# Substitutions in a minibinder against an RloB-like protein from Bacillota

Target sequence: MNRRCVYYVEGECERQLINSLKEQPGMVVPGKVKVYNVIQKLIPKSQLLTIQKDSIVVFLIDTDVDETKYLSQNIDRIRKYCNNVHIVNLLQVLNFEDEIIRSTDVTKVSELTKSKSISNFKSDFCRMKTEDCRKLLERHHFDIDAIWCTRPPQSFEGFAEDNSKRIILKR

Starting binder sequence: DKEALRFLQKMAKKALKKNPELAGQFYEWAYRQYQMALRAMAKATPEERKEIVARFQKKINKEYRVYFDQ

Predicted complex (target, then binder):
Amino acid sequence: MNRRCVYYVEGECERQLINSLKEQPGMVVPGKVKVYNVIQKLIPKSQLLTIQKDSIVVFLIDTDVDETKYLSQNIDRIRKYCNNVHIVNLLQVLNFEDEIIRSTDVTKVSELTKSKSISNFKSDFCRMKTEDCRKLLERHHFDIDAIWCTRPPQSFEGFAEDNSKRIILKR
Amino acid sequence: DKEALRFLQKMAKKALKKNPELAGQFYEWAYRQYQMALRAMAKATPEERKEIVARFQKKINKEYRVYFDQ
């Protein structure tokens, strides 16, 4: 396999999800997962210079805030400073919770983790062992073909050319 | 399950009428949700089946608005 990924994800719950998918052989392209909000900040040049040639850089981002300036700048900076890197935007419509509801059998995220409330969901999801998270998603019929493929808000449509199919190995 | 299927078919027709370009993707997603509902209903009491159908319908209606009401 000659592909490598670097995942830039918005939060710890996204990191947990990607890590749980990585535990299933052949599910997603393997790679390092960094928690970094590419919508609100520029990736430091020193970090960009560590991205290996011919890599896939994945941005997993929310679309609930109508602001794409830093996203555009980060993409341009990767094209400027990195060698032959392909960028994939995984757009959450509108956020992590919405994608979990869309890709599973639950109607609120607290049902997935059996949390006291919706507000406790993120803490509970992030704290469990990655293998337990994978099993929990399987029990709730997680559908990899339903995640990160919903039409985003208009301000993000220009970033939606690439989709999750470029990082999903199993079809 | 007959109620869930009729609802799915109704929403598919509505989606096709509203925007044929997007209707296929919506239907594929909705059909998978329907399959999940069927599996859940196979293990369910009659009262639980009503709840499963209601949750399915609510979920499909919410996603329809995401696809077609923006």

The site on the RloB-like protein included helical residues (Asp98, Ile101 to Ser103, Glu111, Asp145 and Ala146) and loop residues (Val93, Thr104 to Thr107, His141, Asp143 and Cys149 to Pro152). The binder had 70 residues, so all higher numbers denote the target. All structures and outcomes were predicted in silico, and none was measured. Each variant was made from the running best and compared with it.

## L22P/R32A/R55Q

Leu22 and Arg32 lay in binder helix 2 and Arg55 in helix 3, with no assignable contacts because the starting design lacked a reliable pose. The variant underperformed the start in silico and also could not be placed, leaving no contacts to explain the decline.

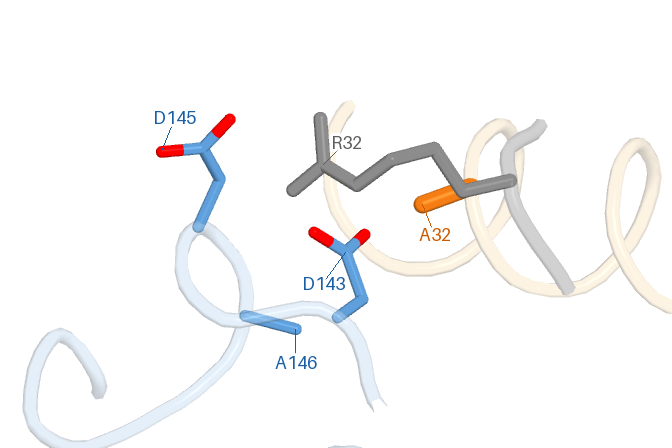
R32A is shown with target Asp143, Asp145 and Ala146, with the old side chain gray, the new one orange and target residues blue. Here and below, any dashes link polar atoms that lie close in one sampled model; the discussion ignores those that don't recur across predictions.

## V66T

Val66, in helix 3, likewise had no defined partners. Threonine, similar in shape but polar, made no appreciable difference in silico. The pose stayed uncertain, and the start remained the running best.

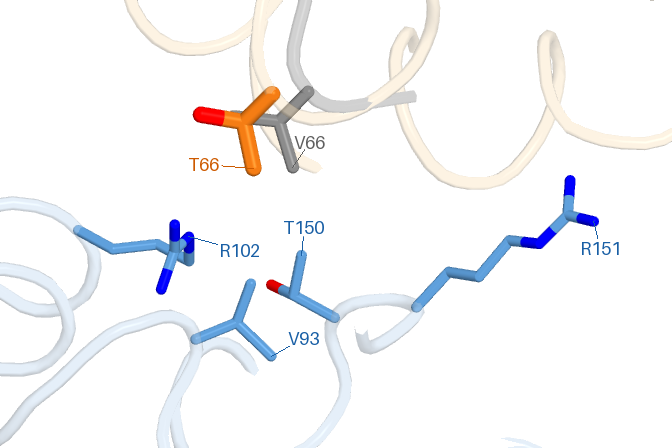
V66T is shown with target Val93, Arg102, Thr150 and Arg151.

## Q33N/E63Q

This pair shortened Gln33 in helix 2 and neutralized Glu63 in helix 3, neither of which had established contacts. It underperformed in silico, again without a dependable binding mode to interpret.

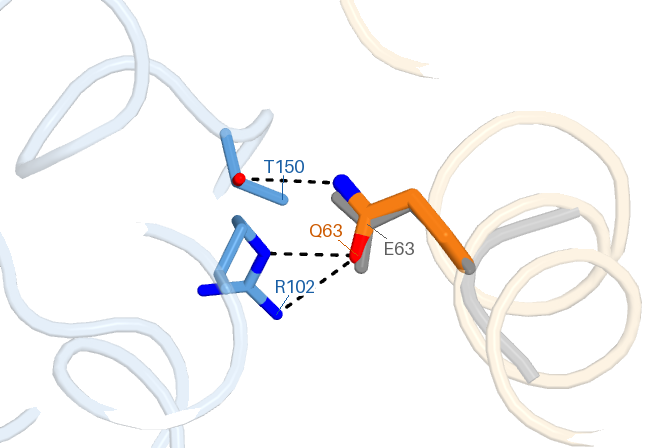
E63Q is shown with target Arg102 and Thr150.

## L22W/E63R/V66W

Tryptophans replaced Leu22 and Val66, and the charge of Glu63 was reversed, all at positions with unknown partners. The combination underperformed the start in silico. Its placement was too uncertain to suggest why.

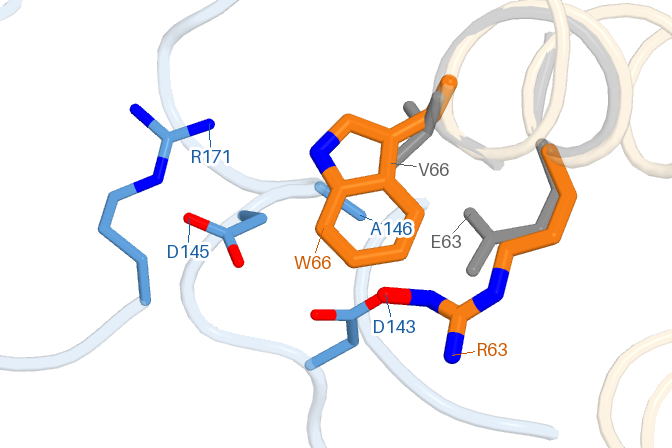
E63R/V66W is shown with target Asp143, Asp145, Ala146 and Arg171, the old binder overlaid on the new pose.

## L22W/R55K

Leu22 again became tryptophan, now alongside a conservative change at Arg55; neither original residue had defined contacts. This variant outperformed the start by a wide margin in silico and became the running best. A credible pose emerged, with Trp22 against target Arg151 and Lys55 against Thr107. An indole ring pairs well with arginine and may have helped anchor the binder, but neither substitution was tested alone, and Trp22 had not sufficed in the preceding combination.

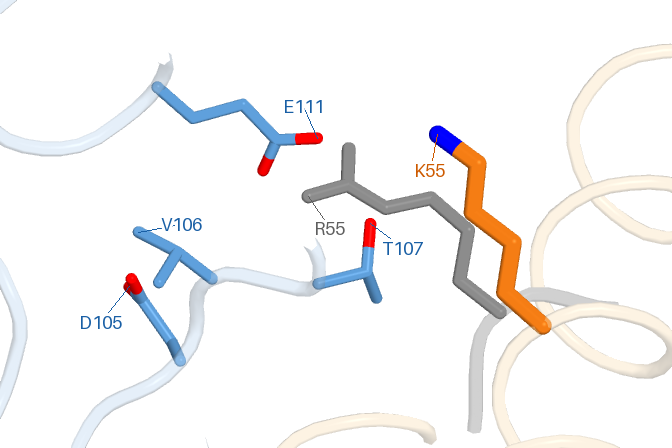
R55K is shown with target Asp105, Val106, Thr107 and Glu111.

## E63L

Binder Glu63 rested against target Arg102, formed a salt bridge with it and hydrogen-bonded to Thr150. Leucine severely underperformed in silico, and the binder could no longer be placed reliably. A hydrocarbon side chain probably left these polar partners unsatisfied.

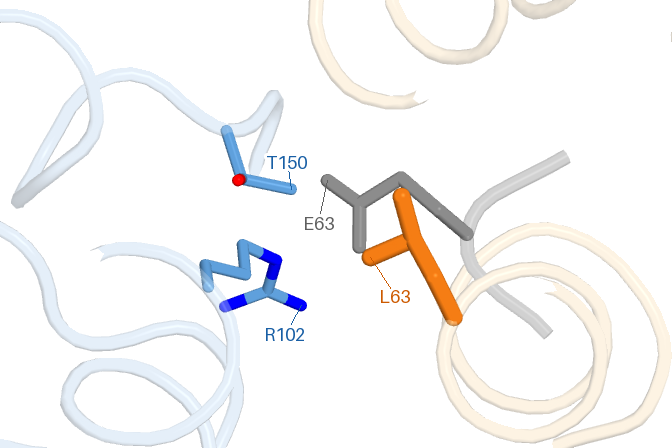
E63L is shown with target Arg102 and Thr150.

## Q33W

Binder Gln33 only grazed target Arg102 and Thr104. With tryptophan, predicted performance was essentially unchanged, and the substitution was not kept. Trp33 hydrogen-bonded to the Arg102 backbone and lay along Ser103 to Asp105, while binder Trp29 reached Ala146. These gains may have been offset as Met36 lost Asp105 and Lys59 lost its Ile101 packing and Val106 backbone bond.

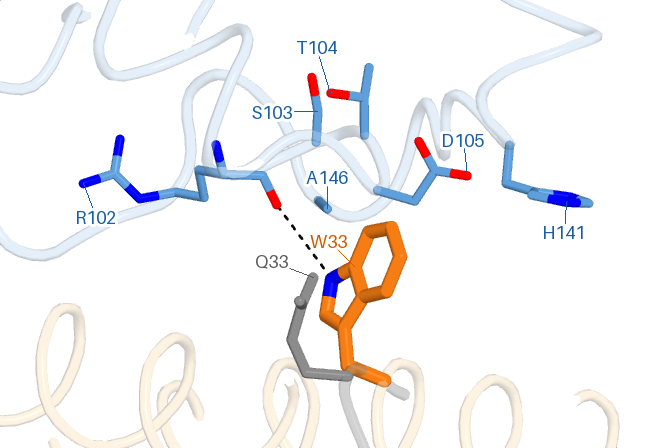
Q33W is shown with target Arg102 to Asp105, His141 and Ala146.

## N19D/E21K/E63Q

In a binder loop, Asn19 brushed target Arg151 and Glu21 had no persistent partner; in helix 3, Glu63 engaged Arg102 and Thr150. The variant outperformed the running best in silico, and all three substitutions were carried forward.

Asp19 formed a salt bridge with Arg151, whereas Lys21 stayed free. Gln63 gave up the salt bridge but hydrogen-bonded to both Arg102 and Thr150. Elsewhere, binder Arg32 paired with Asp145, Trp29 met Ala146 and Lys59 met Thr107. The new charge pairs plausibly helped, although individual contributions could not be separated.

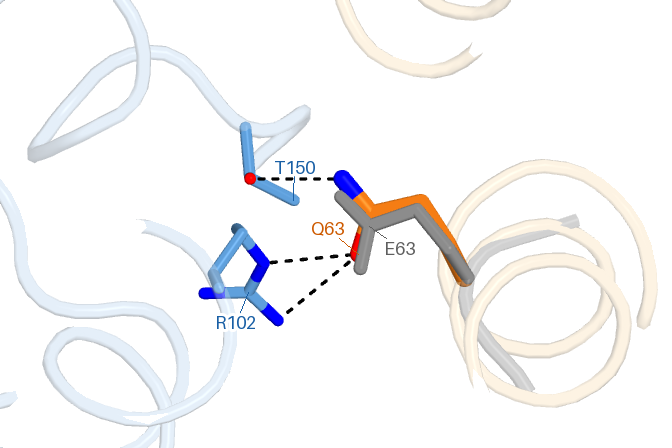
E63Q is shown with target Arg102 and Thr150.

## R65D

Arg65, in helix 3, made no sustained contact with the target. Aspartate there underperformed sharply in silico. It made no steady contact either, but the interface shifted: binder Trp22 and Gln70 gained contacts along Arg151 to Pro153, while Trp29 lost Ala146, Met36 lost Thr104 and Lys62 lost its salt bridge to Asp98. The charge reversal may have acted indirectly, given the acidic residues at the site.

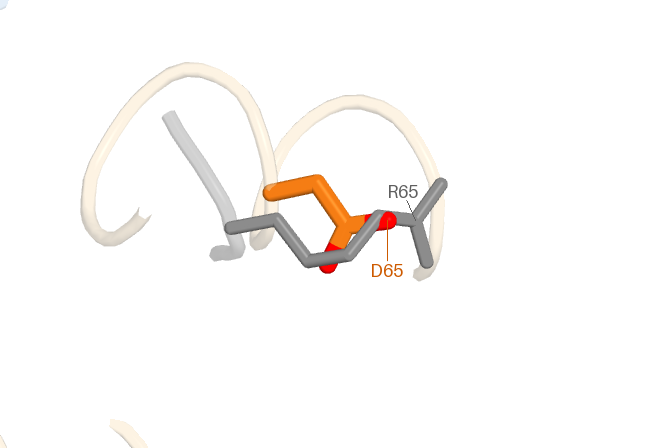
R65D is shown, with no target residue close enough to be drawn.

## Q25D

Gln25, in helix 2, hydrogen-bonded to the backbone of target Cys149. The aspartate variant was on a par with the running best in silico and was not retained. Asp25 only skimmed Cys149 and Arg151, and the Lys62 bridge to Asp98 disappeared, suggesting that neither lost interaction was indispensable.

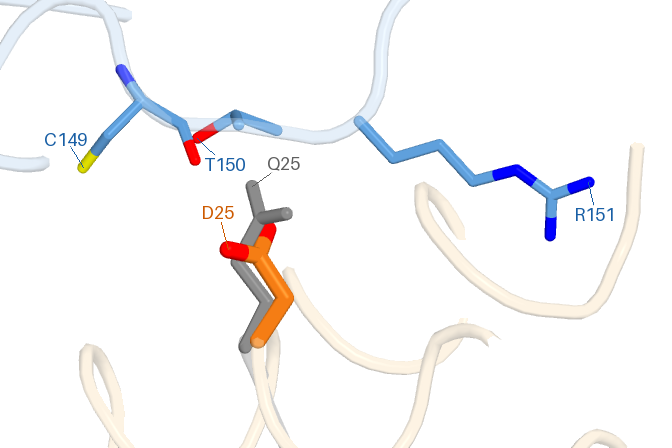
Q25D is shown with target Cys149, Thr150 and Arg151.

## Q25E/V66R

Gln25, bonded to Cys149, was changed together with Val66, which lightly touched target Val93, Arg102, Thr150 and Arg151. In silico, the pair underperformed. Glu25 lost the backbone bond, and binder Arg32 traded its Asp145 salt bridge for a backbone hydrogen bond. Arg66 packed against Val93 and Leu94 but approached Arg102, so repulsion between like charges may have contributed.

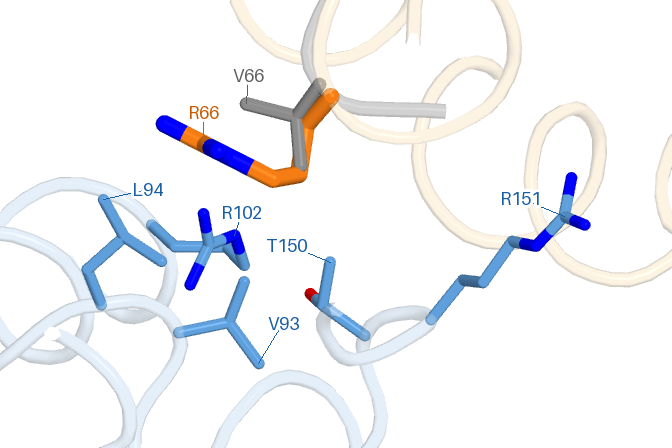
V66R is shown with target Val93, Leu94 and Arg102.

## Q25N

This substitution kept the amide with which Gln25 bonded to Cys149, on a shorter side chain. The variant greatly underperformed in silico. Asn25 scarcely reached Cys149, binder Lys59 left Thr107, and Tyr67 lost a hydrogen bond to the Arg151 backbone. Because the equally short aspartate had been tolerated, the lost Cys149 bond alone did not explain the drop.

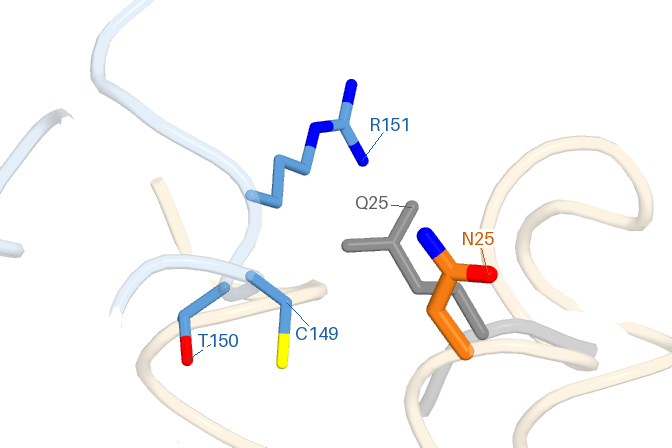
Q25N is shown with target Cys149, Thr150 and Arg151.

## K59R/Q63K

In helix 3, Lys59 hydrogen-bonded to the target backbone at Ile101, Thr104 and Val106, while Gln63 bonded to Arg102 and Thr150. Replacing both gave a variant that heavily underperformed in silico and had no trustworthy pose. Arginine may have fitted poorly among carbonyls suited to lysine's compact ammonium group, or Lys63 may have repelled Arg102.

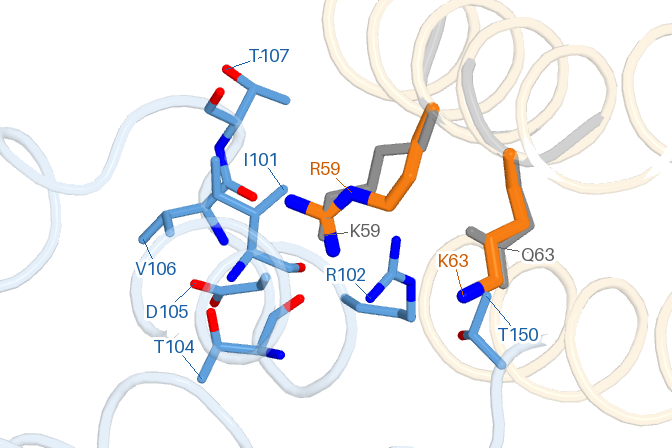
K59R/Q63K is shown on the earlier design's pose, with target Ile101, Arg102, Thr104 to Thr107 and Thr150.

## Y67L

Tyr67, in helix 3, lay against target Thr150 and Arg151 and hydrogen-bonded to the Cys149 and Arg151 backbones. Leucine roughly matched it in silico and was not adopted. Leu67 kept the packing and a main-chain bond to Arg151, which perhaps mattered more than the phenol group. Binder Gln33 and Gln70 gained contacts, while Trp29 and Arg32 lost some.

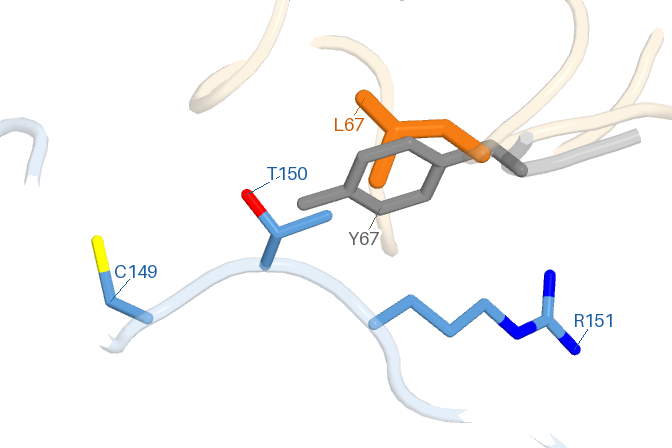
Y67L is shown with target Cys149, Thr150 and Arg151.

## A40L

Ala40, in helix 2, had no stable target contact. The leucine variant outperformed the running best in silico and replaced it. Leu40 packed against target Asp105, with no contact changes elsewhere. The longer side chain probably spanned a gap that alanine could not.

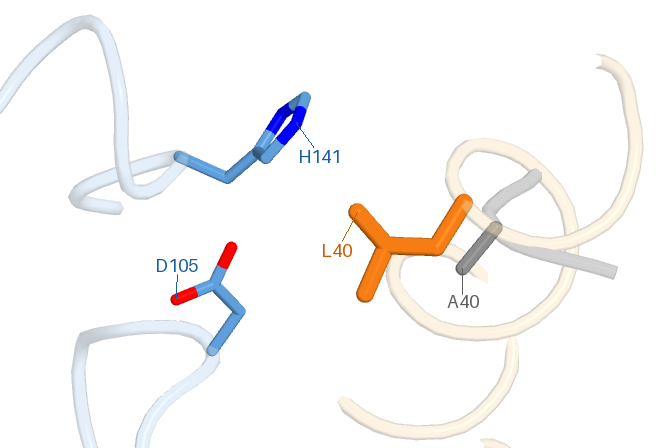
A40L is shown with target Asp105 and His141.

## Q33D/R39E

In helix 2, Gln33 now hydrogen-bonded to the target's Arg102 backbone, and Arg39 made glancing contact with His141. With both made acidic, the binder underperformed substantially in silico and lost its defined pose. Aspartate cannot ordinarily donate a hydrogen bond to a carbonyl, and the added negative charge may have opposed the target's aspartates.

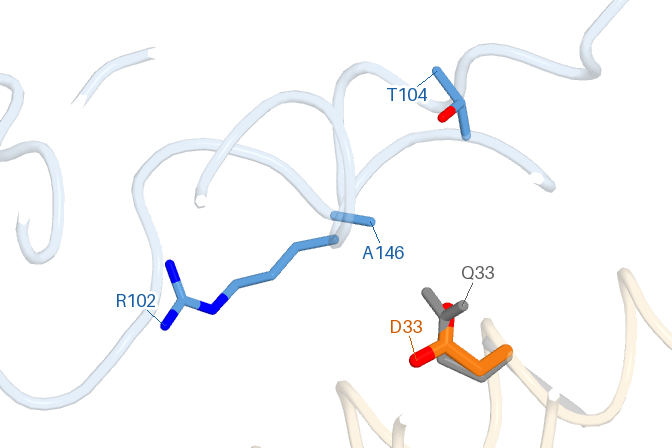
Q33D is shown on the earlier design's pose, with target Arg102, Thr104 and Ala146.

## R32K/Q33K/K59P

Binder Arg32 formed salt bridges with Asp143 and Asp145, Gln33 bonded to the Arg102 backbone, and Lys59 held the backbone at Ile101, Thr104 and Val106. The triple substitution underperformed by a large margin in silico. Lys32 bonded only to the Asp145 backbone and Pro59 had no lasting contact, although Lys33 reached the Ile101, Arg102 and Thr104 backbones. The lost salt bridges, the missing Lys59 bonds and distortion of helix 3 by proline were all plausible causes.

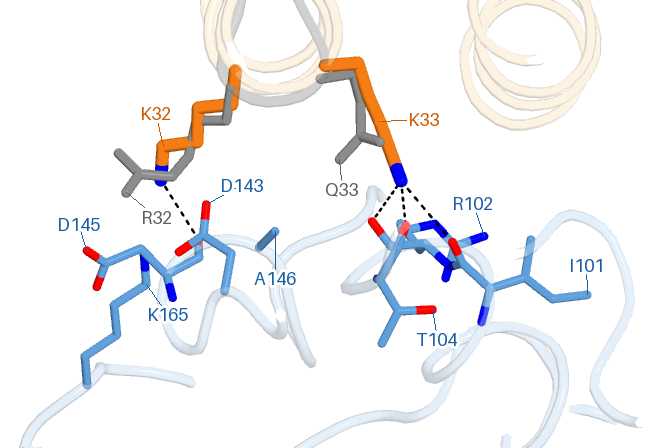
R32K/Q33K is shown with target Ile101, Arg102, Thr104, Asp143 and Asp145.

## Q33H

Gln33, bonded to the target's Arg102 backbone, was exchanged for histidine. Performance in silico stayed level, and glutamine was kept. His33 made the same bond, suggesting that its ring could stand in for the amide as a donor.

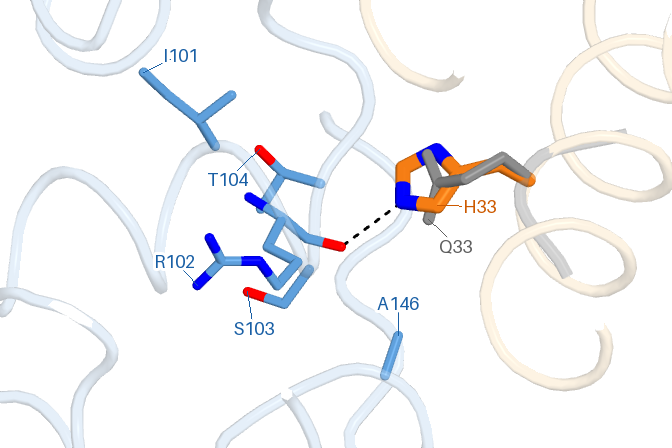
Q33H is shown with target Ile101 to Thr104 and Ala146.

## N19D/E21K/L22W/A40L/R55K/E63Q

The overall best design carried these six substitutions, far outperformed the start in silico and had a confidently predicted interface.

Final binder sequence: DKEALRFLQKMAKKALKKDPKWAGQFYEWAYRQYQMALRLMAKATPEERKEIVAKFQKKINKQYRVYFDQ

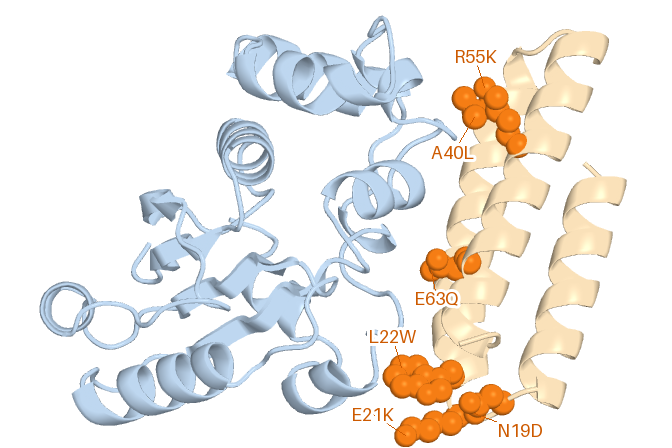
The final complex is shown with the target pale blue, the binder pale orange and side chains differing from the start as orange spheres.

## What the predictions favored

The predictions favored a largely polar interface built on binder helices 2 and 3. Basic residues met the target's acids: Arg32 paired with Asp143 and Asp145, Lys55 with Glu111, and Lys62 with Asp98. Lys59 donated hydrogen bonds to the target backbone, and position 63 suited glutamine or glutamate, both able to engage Arg102 and Thr150.

Around target Arg151, the preferred design offered an acid at 19, tryptophan at 22 and tyrosine at 67, where leucine was also tolerated. Further packing came from Trp29 against Arg102 and Ala146, and from Met36 and Leu40 against the Asp105 loop. Position 33 accepted the neutral donors glutamine, histidine and tryptophan, and position 25 accepted glutamine or aspartate.

The predictions disfavored leucine at 63, asparagine at 25 and aspartate at 65, even though position 65 had no steady target contact. On the weaker evidence of combined substitutions, they also argued against replacing Lys59, placing positive charge near Arg102 at 63 or 66, and making both 33 and 39 acidic.